User: What chemical problem does this site on a bacterial DUF1579 domain-containing protein pose for a binder?

Reply: Its strands and loops mix hydrophobic side chains with polar groups and exposed backbone. A binder has to cover the greasy patches while replacing the hydrogen bonds that buried polar atoms would otherwise make with water.

User: Here are the target and a 78-residue minibinder.

Target: MRKILTGIILIFSITTLVAQDATCTCCTEAHSEFDFWIGNWDVTLPNGAKAGENTITKEQGGCVIKESWTSANGNFTGTSYNFYDTNTKQWEQLWLDVAGTILKLKGERIDNQMILRSDPAVQEDGTIRVQQISYTLNEDGSIRQLWEVLQDEVAVSVLFDGMYKKKI

Starting binder: LSAAELYKIVMTALNRMDKKLVRKAMRIVKAYLDALDDDDDDDDDDDDDFSHGQLEYFYDQLAYLYNFLEAQDDDDDD

In silico complex, binder last:
């Protein structure tokens, strides 16, 4: 009788290990950190003008968040792919557009913000420039996207400032 | 110019923070704004590459950066 109980304990230990990881590779809490951006959005500039529309979808079993941007007049478009790298524990974005822009950003979720930065670019005078995009989730479900150039950690140029509201 | 070309001129100036590029981009955007104002009314800018409001926003960002770069040159003066 007691020899049978020892075998049962070993079987239980094996089943516990199998149950943890087998069913969804990208269903961790970290993979959901940018889910607030998913949706169909109208985006406006601070002066009240329409900036464009953005469609954000979760794809590849939760491993990718895809952006499809169309400017207000429809002639400027871009796409991004956003993903959490489990090896580095960072989010990454690859942005590509019809002007041939390639933007590669890395960063993390901090409270109600996703904050992504380019690699630093050292200028001839020794100052360090970084591009930063921050996505701030507001309590009403709107999002502010702010794209800046930082020089020595100080914002010195704004490339885009947009307010996201869900399409009706 | 196409929407992609104008966008690239504006974003390159804002990103490189080069005073000559910023001033050139400001003149180009201003010319577009003046052309829209001369057309007088209404919906043509919805079919254009960028609306009057988008172009105003580009100009305002370029003008802000130009003033910042001017202030740095004064502090860096001789």
């Amino acid at each position: 009788m007691r020899k049978i109980l020892t075998g049962i304990i070993l079987i239980f230990s094996i089943t516990t290990l199998v149950a943890q990881d087998a069913t969804c590779t990208c269903c961790t809490e970290a993979h959901s950190e940018f889910d607030f951006w998913i949706g169909n959005w109208d985006v406006t500039l601070p002066n009240g003008a329409k900036a464009g529309e953005n469609t954000i979808t979760k794809e590849q079993g939760g491993c990718v968040i895809k952006e499809s941007w169309t400017s207000a007049n429809g002639n400027f478009t871009g796409t991004s792919y956003n993903f959490y790298d489990t090896n580095t524990k960072q989010w990454e974005q690859l942005w590509l557009d019809v002007a041939g822009t390639i933007l590669k950003l890395k960063g993390e979720r901090i409270d109600n913000q996703m904050i992504l930065r380019s690699d630093p670019a050292v200028q001839e005078d020794g100052t360090i420039r970084v591009q930063q995009i921050s996505y701030t989730l507001n309590e009403d479900g709107s999002i502010r996207q702010l794209w800046e150039v930082l020089q020595d950690e100080v914002a010195v140029s704004v490339l885009f400032d947009g307010m996201y509201k869900k399409k009706i | 110019l196409s929407a992609a070309e104008l966008y690239k001129i504006v974003m390159t100036a804002l990103n490189r923070m080069d005073k000559k590029l910023v001033r050139k981009a400001m003149r180009i955007v201003k010319a577009y704004l003046d052309a829209l104002d001369d057309d007088d009314d209404d919906d043509d800018d919805d079919d254009d590459d960028f609306s009057h409001g988008q172009l105003e926003y580009f100009y305002d960002q370029l003008a802000y950066l130009y003033n910042f770069l001017e202030a740095q040159d004064d502090d860096d003066d001789d």

How should I read the comparisons?

Reply: Each step is compared with the baseline, the best design so far. All structures and outcomes are computed predictions, untested by experiment. Mutations are always in the binder.

User: What happens with K8L, M17R and F50Y?

Reply: Predicted affinity decreases sharply. In the baseline, the binder's loop residue Met17 lies against target Arg129, Val149, Val156 and Ser157, while Lys8 and Phe50 only graze the target. An arginine near Arg129 could be repelled, but the variant has no reliably modelled complex, and the three effects cannot be separated.

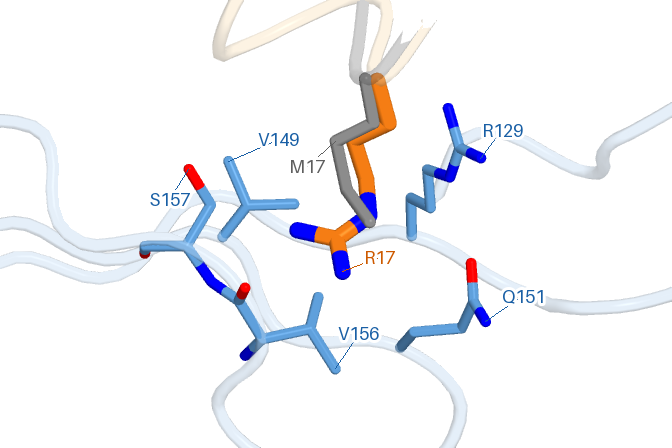
M17R overlaid on the earlier pose, with the old side chain gray, the new one orange, and target residues including Arg129, Val149 and Val156 blue. Dashes in these pictures mark polar contacts in a single prediction; the discussion ignores those that don't recur across predictions.

User: What about N15L, in helix 1?

Reply: Predicted affinity increases, and this becomes the baseline. Asn15 hydrogen-bonds to target Gln131, whereas leucine packs against both Gln131 and Leu159. Binder Phe50 also gains contact with target Phe76. Nonpolar coverage seems worth more here than the hydrogen bond.

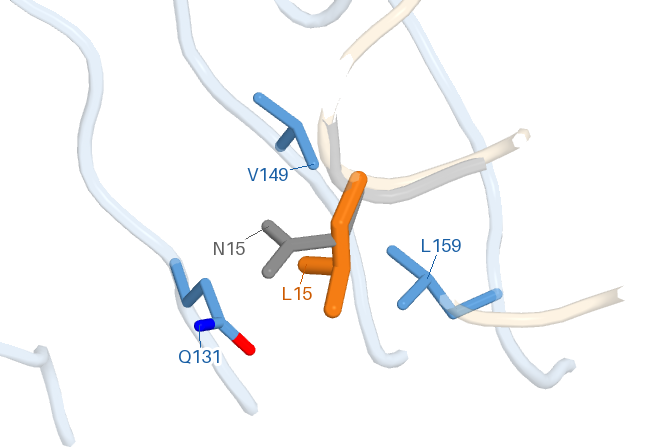
N15L beside target Gln131, Val149 and Leu159.

User: And A3T, Y7S and Y57F together?

Reply: The calculation disfavors them. In helix 1, Ser7 loses the tyrosine's packing against target Phe76, Thr3 only brushes target Asn75, and Ala4 leaves target Val98 and Ala99. In helix 3, Phe57 still covers target Leu45 and Pro46 but lacks the hydroxyl that bonds to the backbone of Asp161. Any of these losses could contribute.

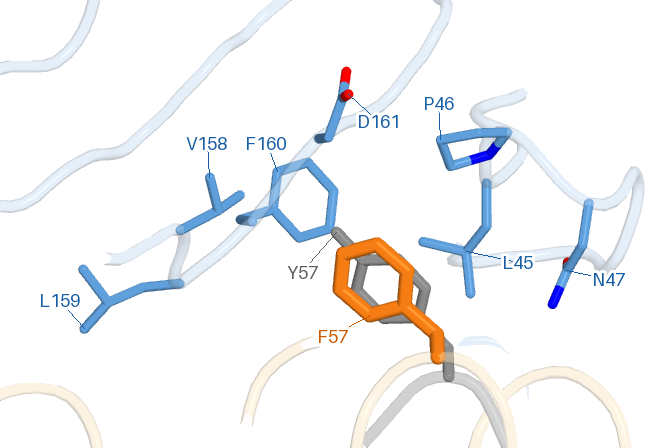
Y57F near target Leu45, Pro46, Phe160 and Asp161.

User: How do Q61N and F68I, both in helix 3, fare?

Reply: The pair is superior by the score and is carried forward. Gln61 hardly reaches target Val158, but the shorter asparagine packs against it and hydrogen-bonds to its backbone. Ile68 keeps the phenylalanine's contact with target Val156, while binder Phe50 leaves target Phe76. A better-placed amide is a plausible cause, though neither mutation is tried alone.

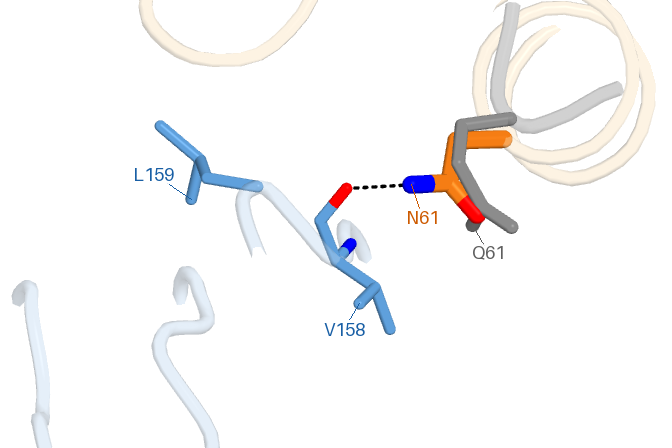
Q61N beside target Val158 and Leu159.

User: What do K8P and Y57W do?

Reply: They are predicted to be severely damaging, and no dependable pose emerges. Proline lacks a backbone NH and may disrupt helix 1. Tryptophan may fit poorly where Tyr57 meets target Leu45, Pro46 and Asp161. Both explanations are inferences.

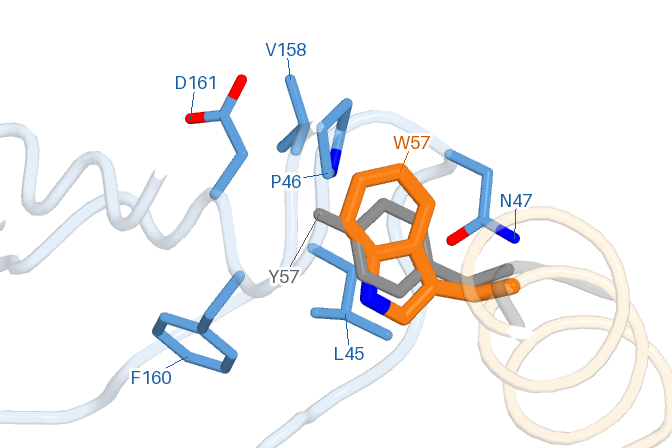
Y57W near target Leu45, Pro46 and Asp161.

User: And L14H, L15Y and N61F?

Reply: This variant is far inferior by the score and cannot be placed with confidence. In the baseline, both leucines rest on target Leu159, and Asn61 bonds to the backbone of target Val158. Three aromatic rings might crowd this strand, and phenylalanine cannot replace the amide's hydrogen bond.

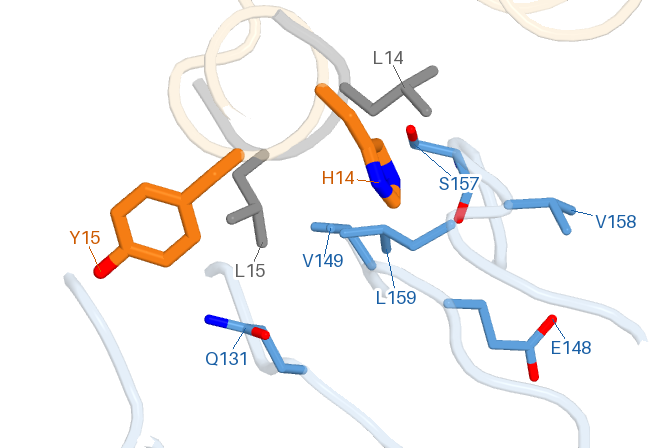
L14H and L15Y overlaid on the earlier pose, near target Gln131, Ser157 and Leu159.

User: What about Y7F, D49S and N61Y?

Reply: The calculation strongly disfavors them. Phe7 retains contact with target Phe76, and a backbone hydrogen bond to target Asn73 shifts from binder Asp48 to Ser49. Tyr61 still touches target Val158 but loses the hydrogen bond, and Ile68 leaves target Val156. That suggests trouble at position 61, without isolating it.

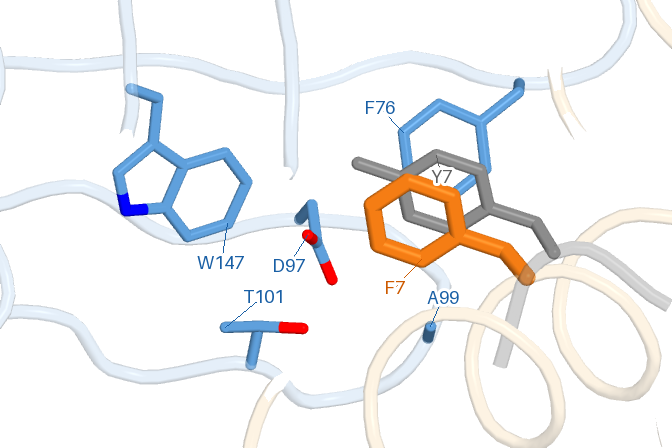
Y7F near target Phe76, Ala99 and Trp147.

User: How about A4L, D47P and Y64D?

Reply: They are predicted to be advantageous, and all three join the baseline. Ala4 only skims target Phe76 at this stage, whereas Leu4 packs against target Val98 and Ala99, and binder Tyr7 and Lys8 also settle onto Ala99. In the loop, Pro47 forms a backbone-to-backbone hydrogen bond with target Gly74, perhaps helped by proline's rigidity. Position 64 gives up a marginal contact with target Val156. The credit belongs to the set.

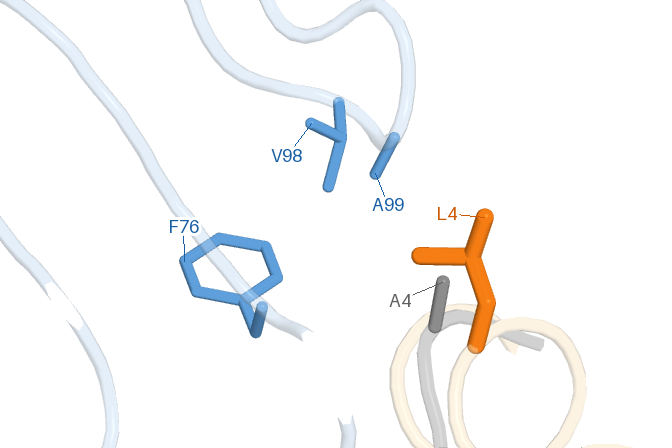
A4L beside target Phe76, Val98 and Ala99.

User: What does L1M do?

Reply: Predicted affinity is essentially unchanged, so Leu1 stays. Neither side chain makes a lasting target contact from this end of the binder.

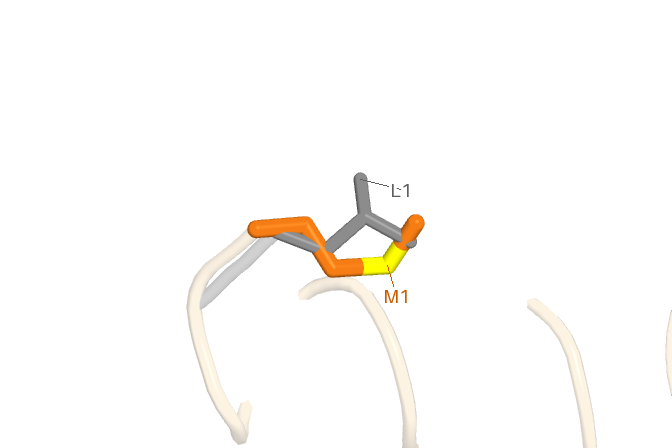
L1M, with no target residue close enough to draw.

User: And L14Q, D48A and I68E?

Reply: Predicted affinity decreases. Gln14 stays against target Leu159 but trades a backbone hydrogen bond to Ser157 for a bond to the backbone of Val158. Ala48 loses the aspartate's hydrogen bond and packing with target Asn75. Glu68 still meets target Val156. Placing polar groups against hydrophobic side chains may cost hydration even when contact survives.

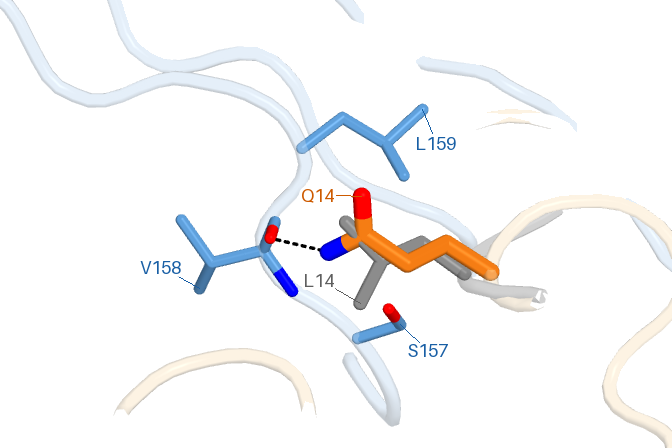
L14Q beside target Ser157, Val158 and Leu159.

User: What happens with A3Y and L65I?

Reply: The pair is inferior by the score. Position 3 shifts from target Gly74 to Asn73 and Phe76. In helix 3, Ile65 keeps target Ser157 but loses Val156. Other packing lapses too, including binder Tyr7 against target Ala99. The larger ring or the β-branched isoleucine may unsettle the fit.

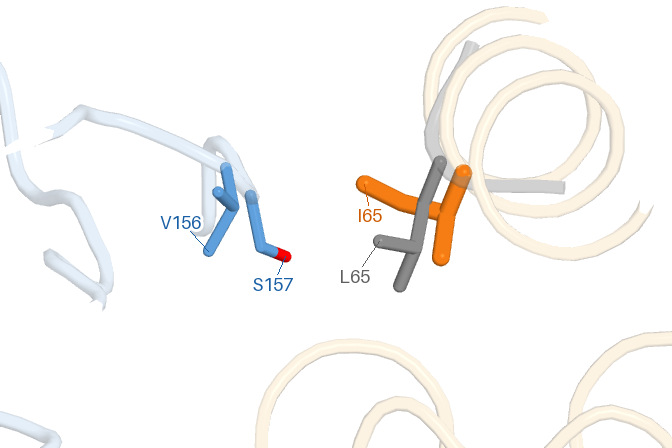
L65I beside target Val156 and Ser157.

User: What about Q54E with L65A?

Reply: They are predicted to be tolerated, with no gain, so the baseline stands. In helix 3, Glu54 loses the glutamine's hydrogen bond to target Ser71, and Ala65 scarcely reaches target Val156 and Ser157. Binder Leu14 gains packing against Ser157, but the contacts do not clearly explain why the losses cost so little.

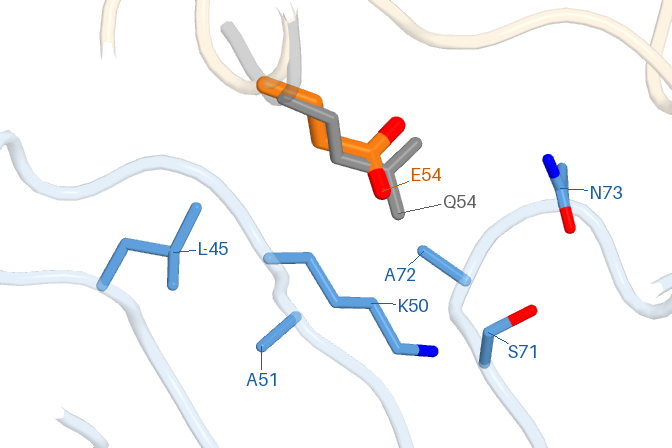
Q54E near target Lys50, Ala51 and Ser71.

User: How does M17Q fare?

Reply: It is disfavored by the calculation. Glutamine keeps contact with target Arg129 and Val156 and hydrogen-bonds to Ser157, but loses Val149. As the only mutation in this step, it suggests that methionine's nonpolar reach matters more than an added hydrogen bond.

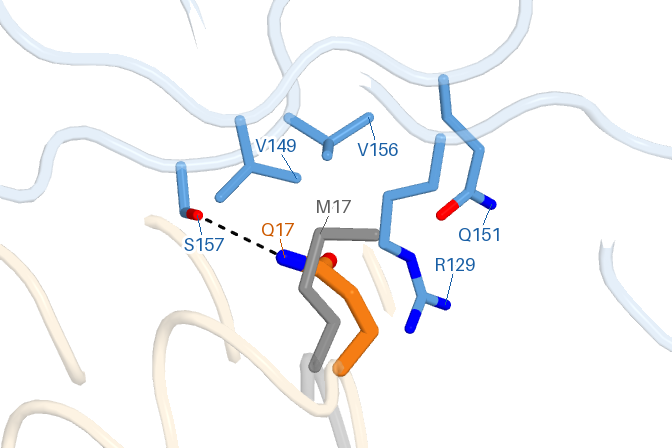
M17Q among target Arg129, Val149, Val156 and Ser157.

User: And L15A?

Reply: Predicted affinity decreases. Alanine makes a backbone hydrogen bond to target Gln131 and touches Trp147, but gives up leucine's packing against Gln131 and Leu159. Binder Asp48 also loses its bond to target Asn75. Like asparagine, alanine misses Leu159, which may be why leucine outperforms both.

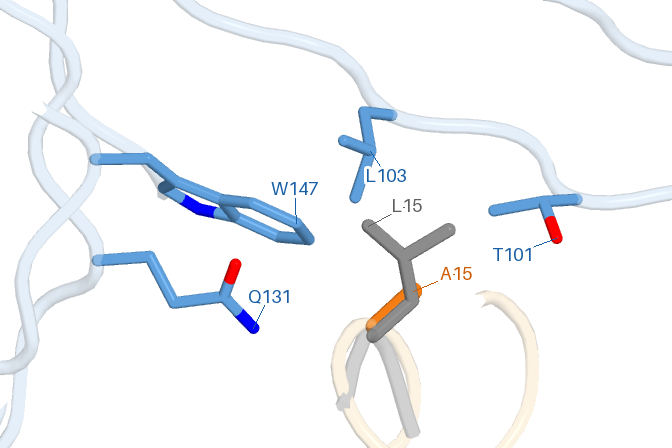
L15A with the old binder overlaid on the new pose, near target Gln131 and Trp147.

User: What do L14E and M17Y do?

Reply: They are predicted to be highly damaging. Glu14 remains against target Leu159 but loses the backbone bond to Ser157. Tyr17 keeps target Arg129 and Val156 while losing Val149 and Ser157, and binder Arg16 no longer bonds to Arg129. A charge beside leucine and a rigid ring replacing flexible methionine could both disturb this region.

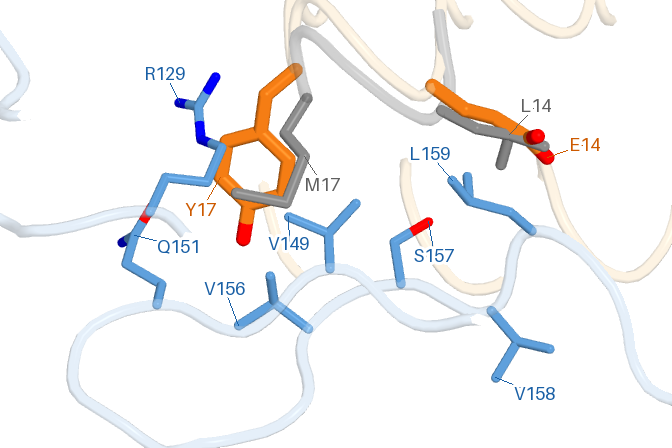
M17Y and L14E near target Arg129, Val149, Ser157 and Leu159.

User: What about R16K?

Reply: The two designs are level by the score, and Arg16 stays. This helix 1 position bonds to target Arg129 through its backbone, which lysine does as well.

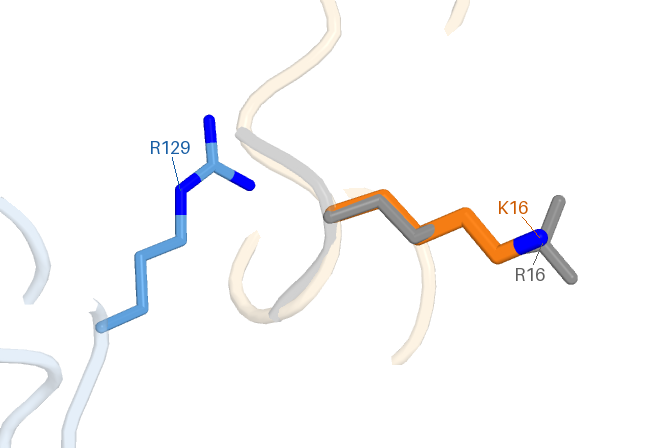
R16K beside target Arg129.

User: And D46S with D49N?

Reply: The calculation has no real preference, so neither is kept. Ser46 loses a glancing contact with target Asn73, and Asn49 loses a backbone hydrogen bond to it. These two loop charges appear dispensable.

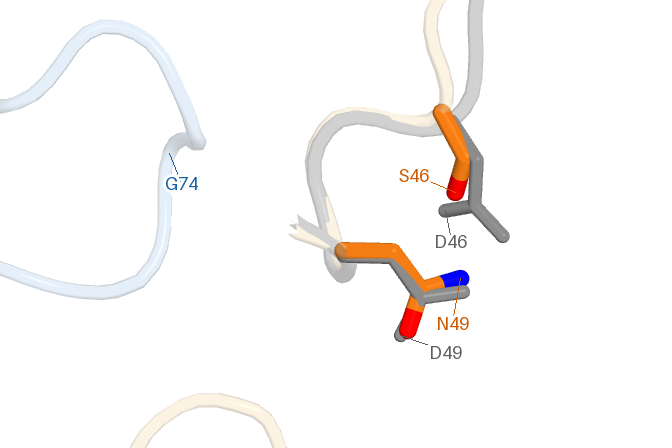
D49N and D46S near target Gly74.

User: What does Q54E do by itself?

Reply: Predicted affinity holds about steady, and Gln54 stays. Glutamate again loses the bond to target Ser71 and only skirts the nearby residues, suggesting that this bond contributes little.

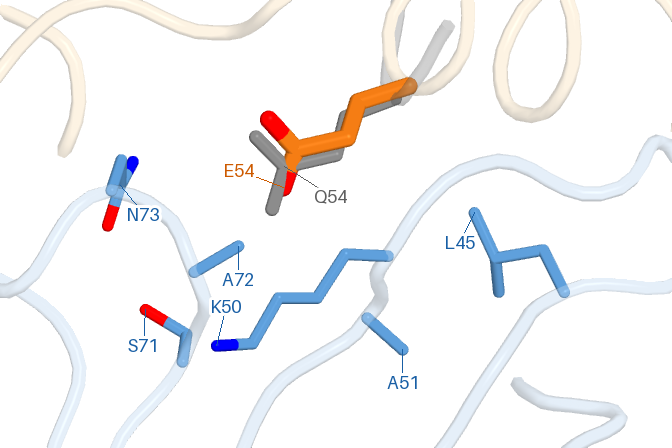
Q54E near target Leu45, Lys50 and Ser71.

User: Which design is best overall?

Reply: The one carrying A4L, N15L, D47P, Q61N, Y64D and F68I. It is far superior to the start by the score, and its interface is confidently predicted.

Final binder: LSALELYKIVMTALLRMDKKLVRKAMRIVKAYLDALDDDDDDDDDDPDDFSHGQLEYFYDNLADLYNILEAQDDDDDD

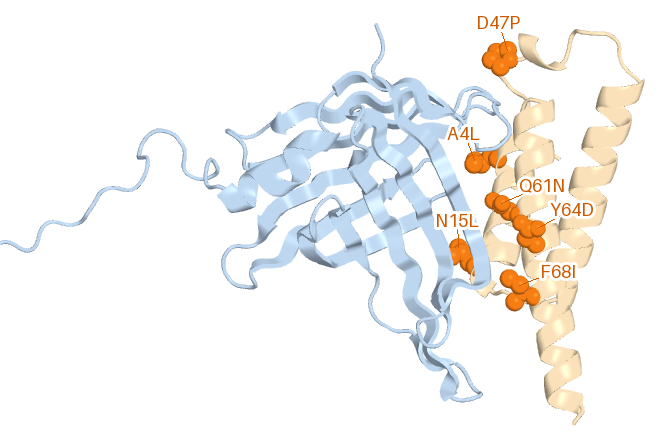
The final complex, with the target pale blue, the binder pale orange and side chains that differ from the start as orange spheres.

User: What does this target want from a binder?

Reply: The predictions favor nonpolar side chains over its strands. The clearest evidence, from single mutations, supports binder Leu15 against target Gln131 and Leu159, and binder Met17 against target Val149 and Val156.

Combined mutations give less direct support to binder Leu14 on target Leu159, Leu4 on target Val98 and Ala99, and an aromatic ring at position 7 on target Phe76. They also point to hydrogen bonds with the target's backbone: from binder Asn61 to Val158, Tyr57 to Asp161, and the backbone of Pro47 to Gly74.

Binder positions 1, 16, 46, 49 and 54 tolerate the substitutions tried, and position 65 accepts alanine alongside Q54E. The predictions argue against shrinking Leu15 or making position 15 or 17 polar. With less certainty, they also disfavor polar residues at 14, aromatic rings at 15, 17 or 61, and proline within helix 1.